The target is a PadR N-terminal domain-containing transcription regulator from Bacilli: MGKTNQFKKGVLELCVLYLLQNRDRYGYELTQKVDKYISLTEGALYPILRRLVKEGYCETYLKESSNGPARKYYKITSEGREYLTDLESEWTIFVKNVSLIKMEEDNEED

The starting binder is a nanobody: EVQLVESGGGVVQPGGSLRLSCVASRIDISDDMMAWYRQTPGNQRDWLATISDELITFYADSVKGRFTVSRDNAKNTVYLQMNSLRPEDTALYYCRDDDLGYWGQGTLVTVSS

The predicted pose of the binder on its target:
């Protein structure tokens, strides 16, 4: 398992929930879609997915295919949608506060 | 490195049985969807069987009733019991962690008289 720092961990939950808000997806699909934009070490999303299920923000079900492997799909719950809203708000506030810190140096009066 | 290592392949007569093993190292497969595939030269890998972390099993029609997938999470191992083997079961057999996308190296099964 590669390294996931604490900063990325909160962002990865947000990313997963965004990808699940409009359709159910299986774990490898989620990994591939996040990795397109945010480089992941192998297996990096699995602890995230397990936590989201354990906390009740996602649920899982098995989906058969006619002659292909069955897959474990993740589905966002109503509690997960509320959590997504909270995470998005926290991210927005965080980004704004970082910007305000940057502006403190630019707008300070002597 | 993560490795999946298959073993148990060999030469067997039609109607015979083999048990394949897939041992994982440097990852814990206890929570993962694990699957078996096989491949003949010049063809795509065909899915055969899947076992969930909760021990729910699924089979391709071609092997249903003859093959049984199982797992022993304490040994980090997945098994494929193959009974009533036929010449068309001759192939290279692969284990895969379908959640993480890891493949094993394969073990050869030959069914011939």

The target site spans helical residues (including Tyr28, Tyr46 and Arg50), strands (Leu62, Arg71, Lys72) and loops (Glu42, Gly43, Glu64, Gly68 to Ala70). Initially, the binder's CDR1 reaches Arg50 and Lys72, CDR2 covers Leu62, and CDR3 meets Glu42 and Tyr46. Each chain is numbered sequentially, without an antibody numbering scheme. Every structure and effect on binding here comes from computation, not experiment.

Q: Does S52T, in CDR2, affect binding to the target?

A: It seems to: predicted binding weakens. Binder Ser52 only grazes target Leu62. Threonine keeps the hydroxyl and adds a methyl branch, which may crowd this spot, but the mutant has no reliable pose to check.

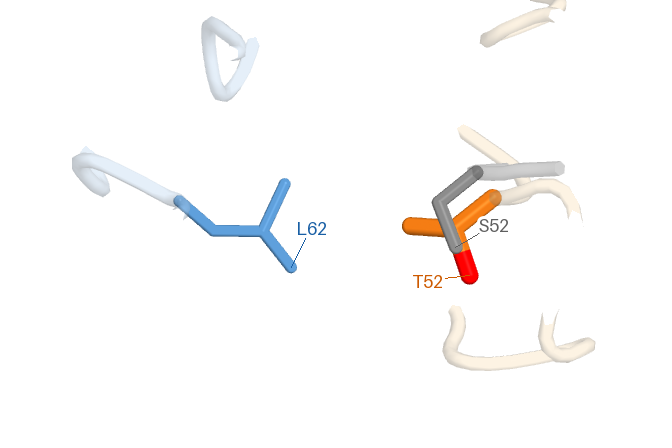
S52T beside target Leu62, with the old side chain gray, the new one orange and target residues blue. Here and below, any dashes link polar atoms that lie close in one sampled model; the text goes by what most predictions agree on, which may be fewer bonds.

Q: Is R96L with L100Y, both in CDR3, beneficial, detrimental or neutral?

A: Strongly detrimental, by prediction. Beforehand, binder Arg96 brushes target Tyr28, and binder Leu100 rests on target Tyr46. The mutant, which loses a charge and gains a ring, cannot be placed confidently, and neither substitution can be blamed alone.

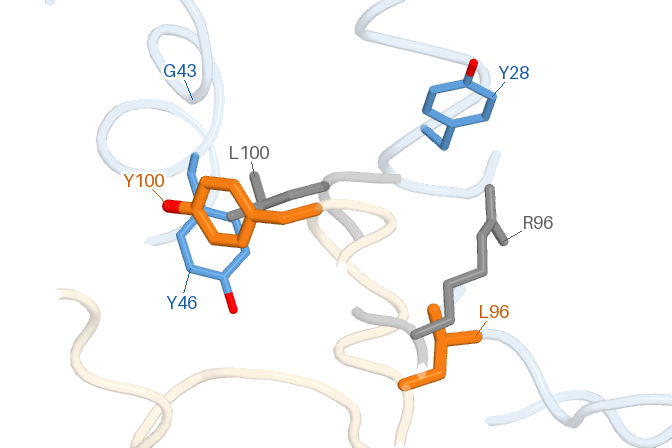
R96L and L100Y with target Tyr28, Gly43 and Tyr46.

Q: Might the CDR2 mutant with S52N and I56F bind more poorly?

A: Yes, much poorer binding is expected. Binder Ile56 lies against target Leu62, with binder Ser52 just in reach. Enlarging both could overfill that space, although the new pose is too uncertain to tell.

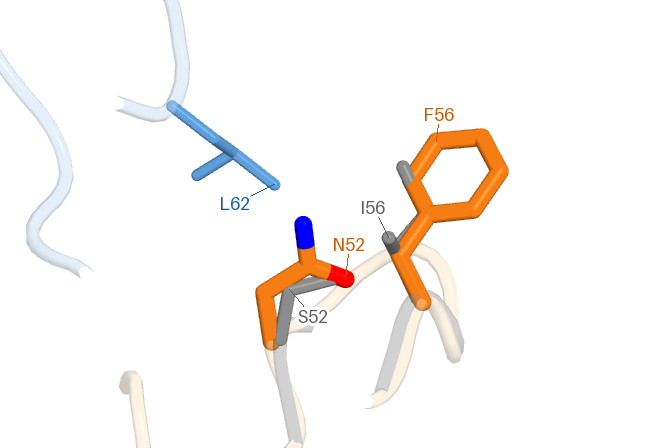
S52N and I56F, overlaid on the earlier pose, near target Leu62.

Q: Does I56V alone affect binding?

A: It doesn't appear to in the model. Valine is one carbon shorter than isoleucine yet still meets target Leu62, suggesting that carbon is dispensable. The starting design remains the current lead.

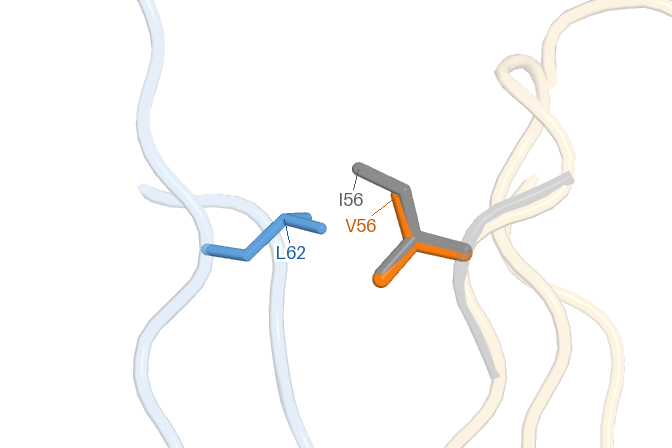
I56V beside target Leu62.

Q: Which label fits D99S, in CDR3: beneficial, detrimental or neutral?

A: Neutral, as computed. Binder Asp99 leans on target Tyr46, whereas serine only skims target Tyr28. Binder Asp31 gains packing and a backbone hydrogen bond with target Tyr46, which may compensate. The substitution is not kept.

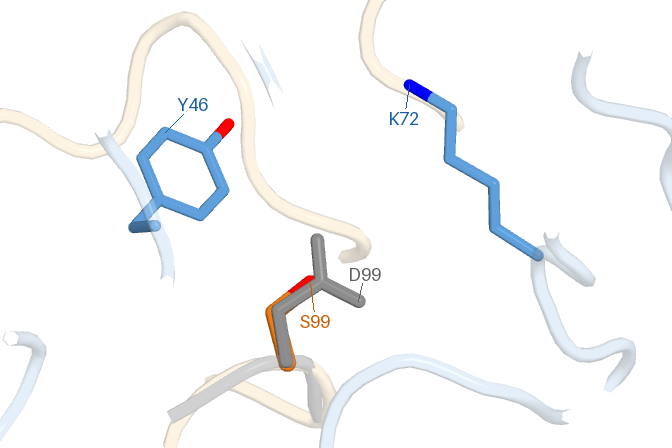
D99S with target Tyr46 and Lys72.

Q: Might the L100I mutant bind more poorly?

A: No; predicted binding is similar. Isoleucine keeps leucine's contact with target Tyr46 and also reaches Gly43, while binder Asp32 gains a hydrogen bond to that tyrosine. These additions bring no evident benefit, and the current lead stays.

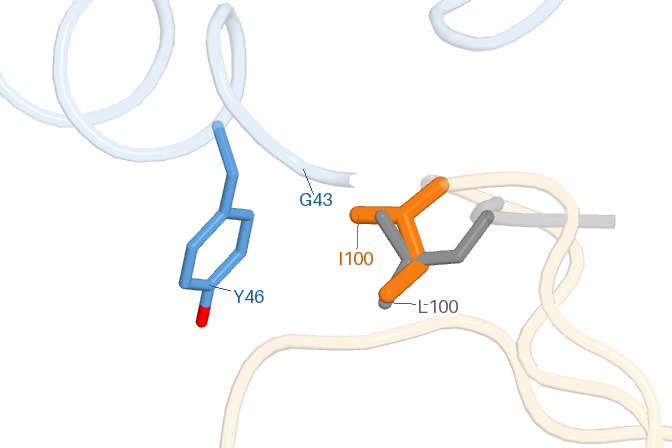
L100I with target Gly43 and Tyr46.

Q: Do R96Y and Y102H together, in CDR3, affect binding?

A: They seem to: predicted binding improves, and this mutant becomes the current lead. Local contacts don't explain why. Binder position 96 loses its faint touch on target Tyr28, and binder His102 only grazes target Glu42, to which the tyrosine was hydrogen-bonded.

The gain may come from rearrangement elsewhere. Binder Ile27 now packs against target Tyr46, binder Asp32 hydrogen-bonds to it, and binder Asp98 forms a salt bridge with target Arg71, although binder Asp53 loses its bridge to target Lys72.

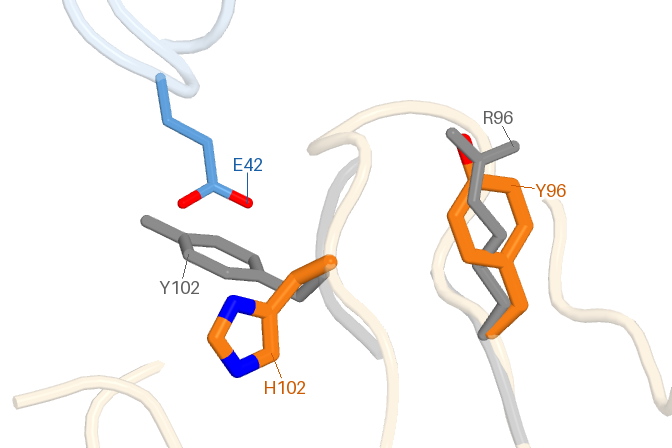
R96Y and Y102H with target Glu42, the old binder overlaid on the new pose.

Q: Is D31W with D32R, in CDR1, beneficial, detrimental or neutral?

A: Detrimental, in the prediction. Both binder aspartates form salt bridges with target Arg50, and both bridges vanish. The tryptophan retains packing on target Arg50 and the backbone hydrogen bond to Lys72, while the new arginine touches target Tyr46 without the former hydrogen bond. Other contacts shift too, but removing negative charge beside a positive target residue is a likely cost.

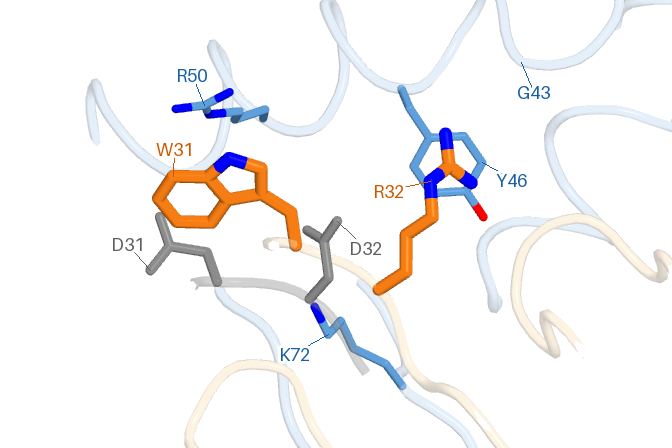
D31W and D32R with target Gly43, Tyr46, Arg50 and Lys72.

Q: Might combining L55G in CDR2 with H102Y in CDR3 give poorer binding?

A: Yes, far poorer binding is expected. Binder Leu55 has no stable target contact and binder His102 only skims target Glu42, so the contacts explain little, and the mutant's pose is unreliable. Glycine might loosen CDR2, or the restored tyrosine might fit poorly in a binder carrying Tyr96.

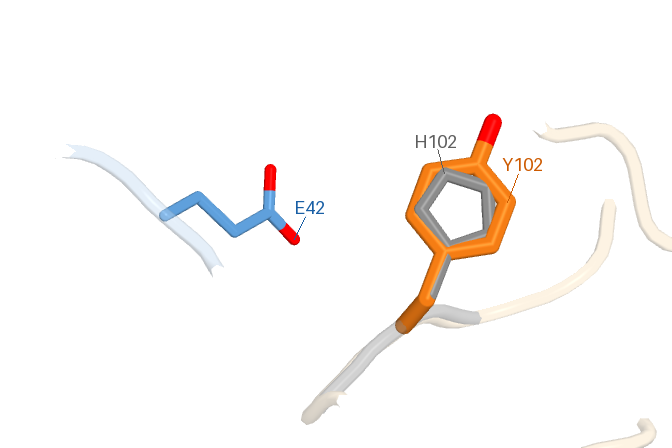
H102Y, overlaid on the earlier pose, beside target Glu42.

Q: Does D32S by itself affect binding?

A: It seems to: modelled binding weakens. Binder Asp32 packs against and hydrogen-bonds to target Tyr46 while pairing with Arg50. The shorter, uncharged serine hardly reaches the tyrosine and loses the salt bridge. This single substitution suggests that aspartate's reach and charge matter here.

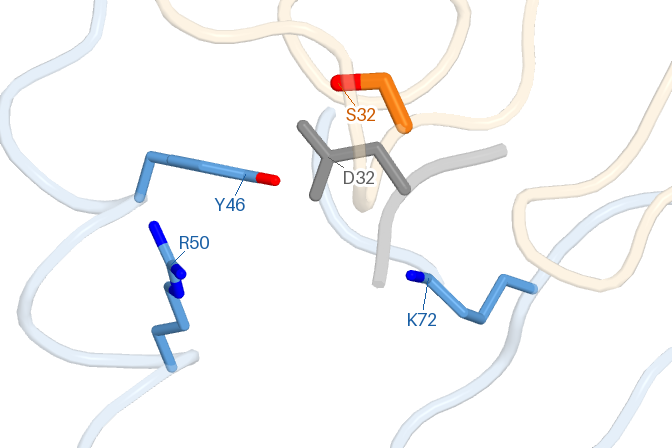
D32S with target Tyr46, Arg50 and Lys72.

Q: Which label fits D32L in CDR1 with G101Y in CDR3: beneficial, detrimental or neutral?

A: Detrimental, as modelled. Leucine preserves packing on target Tyr46 but cannot make aspartate's hydrogen bond or salt bridge. Where binder Gly101 merely brushes target Glu42, tyrosine lies against target Tyr28 and hydrogen-bonds to the backbone of Gly27 and Tyr28. Given the D32S result, losing the aspartate plausibly outweighs these additions.

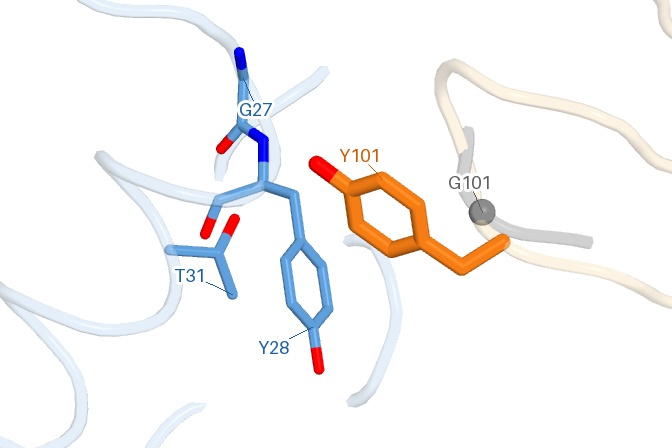
G101Y with target Gly27, Tyr28 and Thr31.

Q: Might the CDR3 mutant D98R bind more poorly?

A: Yes, a large loss is predicted. In the current lead, binder Asp98 pairs with target Arg71. Reversing the charge could turn attraction into repulsion, though no dependable pose is available to confirm this.

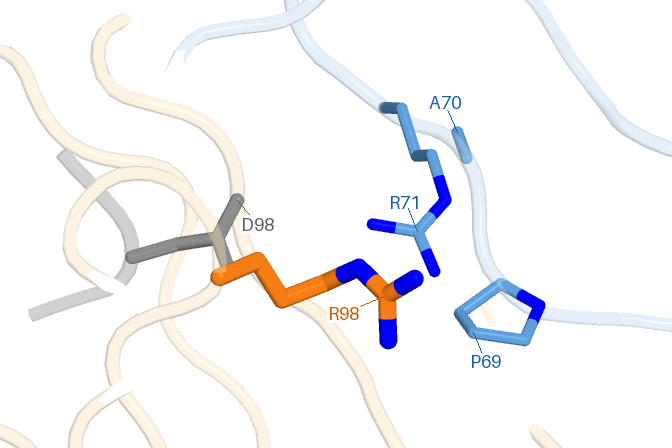
D98R with target Pro69, Ala70 and Arg71.

Q: Do D31A and M33Q together, in CDR1, affect binding?

A: They seem to: computed binding weakens. Alanine gives up aspartate's salt bridge to target Arg50, and the backbone hydrogen bond to target Lys72 goes too. Glutamine trades methionine's packing on target Leu62 and Lys72 for a hydrogen bond to the Ala70 backbone. Binder Asp98 also loses its salt bridge. Either substitution could be responsible.

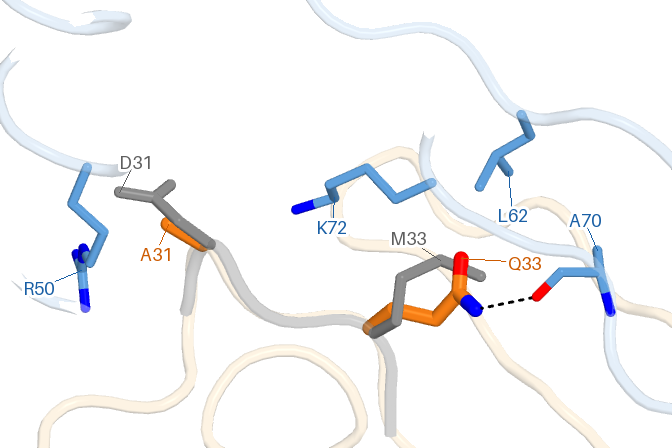
D31A and M33Q with target Arg50, Leu62, Ala70 and Lys72.

Q: Is L100F, in CDR3, beneficial, detrimental or neutral?

A: Beneficial, by prediction, so it joins the current lead. Leucine contacts only target Tyr46, while phenylalanine spreads across Glu42, Gly43 and Tyr46. The broad, flat ring probably covers this surface better than leucine or isoleucine. Tyrosine also has a ring, but its poor result came alongside R96L in the starting design, so its hydroxyl cannot be singled out.

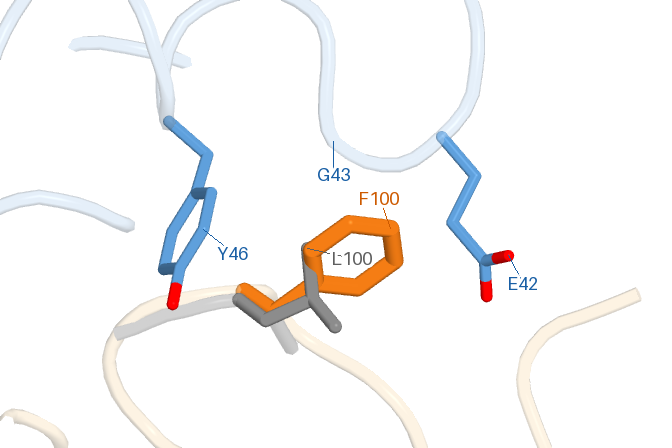
L100F with target Glu42, Gly43 and Tyr46.

Q: Might S52T with F58W, both in CDR2, give poorer binding?

A: Yes, much poorer binding is expected. Binder Phe58 contacts target Leu62, Glu64 and Ala70, whereas tryptophan keeps only Glu64. Binder Thr52 now presses on target Leu62, but binder Ile56 loses that contact. Added bulk seems to disrupt this cluster, and since S52T was already unfavorable alone, tryptophan need not bear all the blame.

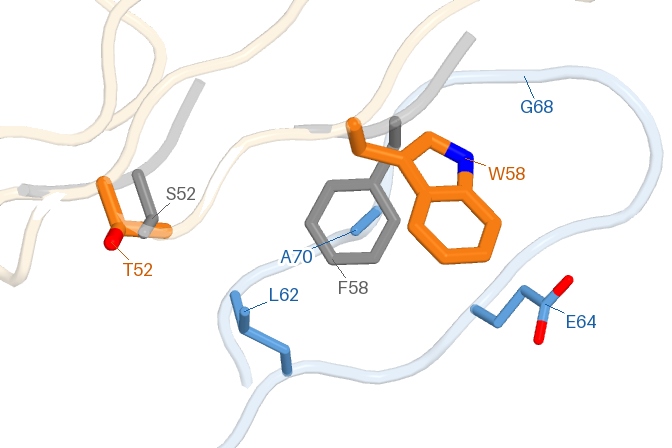
S52T and F58W with target Leu62, Glu64, Gly68 and Ala70.

Q: Do F100L and H102Y together affect binding?

A: They seem to: predicted binding weakens sharply, and the pose becomes uncertain. In the current lead, binder Phe100 covers target Glu42, Gly43 and Tyr46, and binder His102 now packs against and hydrogen-bonds to target Glu42. The drop appears larger than the gain from L100F, suggesting that histidine also matters, at least with binder Tyr96 present.

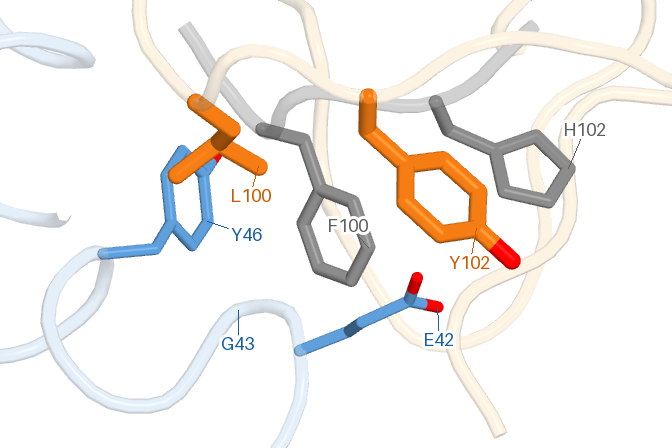
F100L and H102Y with target Glu42, Gly43 and Tyr46.

Q: Which label fits T50N in CDR2 with G101E in CDR3: beneficial, detrimental or neutral?

A: Beneficial, as computed, and both substitutions are kept. Binder Thr50 only skims target Pro69 and Ala70, while asparagine hydrogen-bonds to the Ala70 backbone. Glutamate replaces glycine's slight touch on target Glu42 with packing on target Tyr28 and Thr31, plus hydrogen bonds to Thr31 and the Tyr28 backbone. These polar contacts plausibly outweigh binder Met33's lost packing on target Arg71 and Lys72, but neither substitution is tested alone.

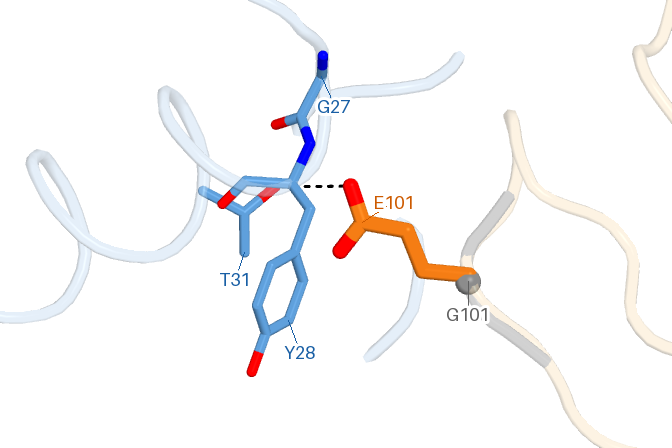
G101E with target Gly27, Tyr28 and Thr31.

The best design overall carries T50N, R96Y, L100F, G101E and Y102H, and is predicted to bind far better than the start, with a confidently modelled interface: EVQLVESGGGVVQPGGSLRLSCVASRIDISDDMMAWYRQTPGNQRDWLANISDELITFYADSVKGRFTVSRDNAKNTVYLQMNSLRPEDTALYYCYDDDFEHWGQGTLVTVSS

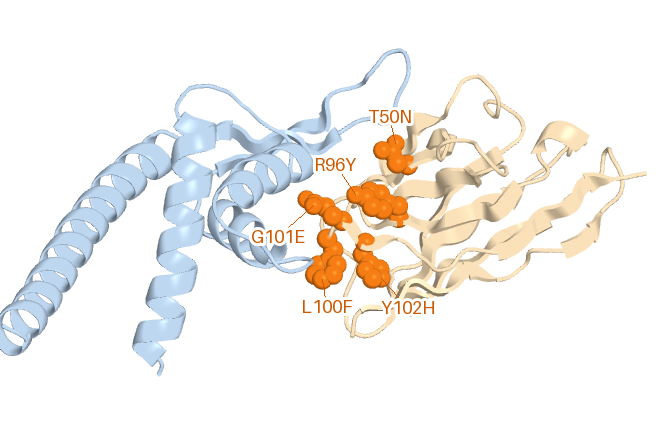
The final complex, with the target pale blue, the binder pale orange and side chains that differ from the start as orange spheres.

For this target, the predictions favor aspartates at binder positions 31 and 32, facing target Arg50, with the clearest evidence for 32. They favor phenylalanine at binder position 100 over target Glu42, Gly43 and Tyr46, with histidine at binder position 102 nearby. Target Leu62 suits a nonpolar cluster of binder Met33, Phe58 and either Ile56 or Val56, while binder framework residue Trp47 rests on target Gly68 and Pro69. As a pair, binder Asn50 and Glu101 supply polar side chains that reach the target's backbone.

The predictions argue against removing the CDR1 aspartates at the interface, reversing the charge of binder Asp98, adding bulk around target Leu62, or restoring binder Tyr102 alongside Tyr96.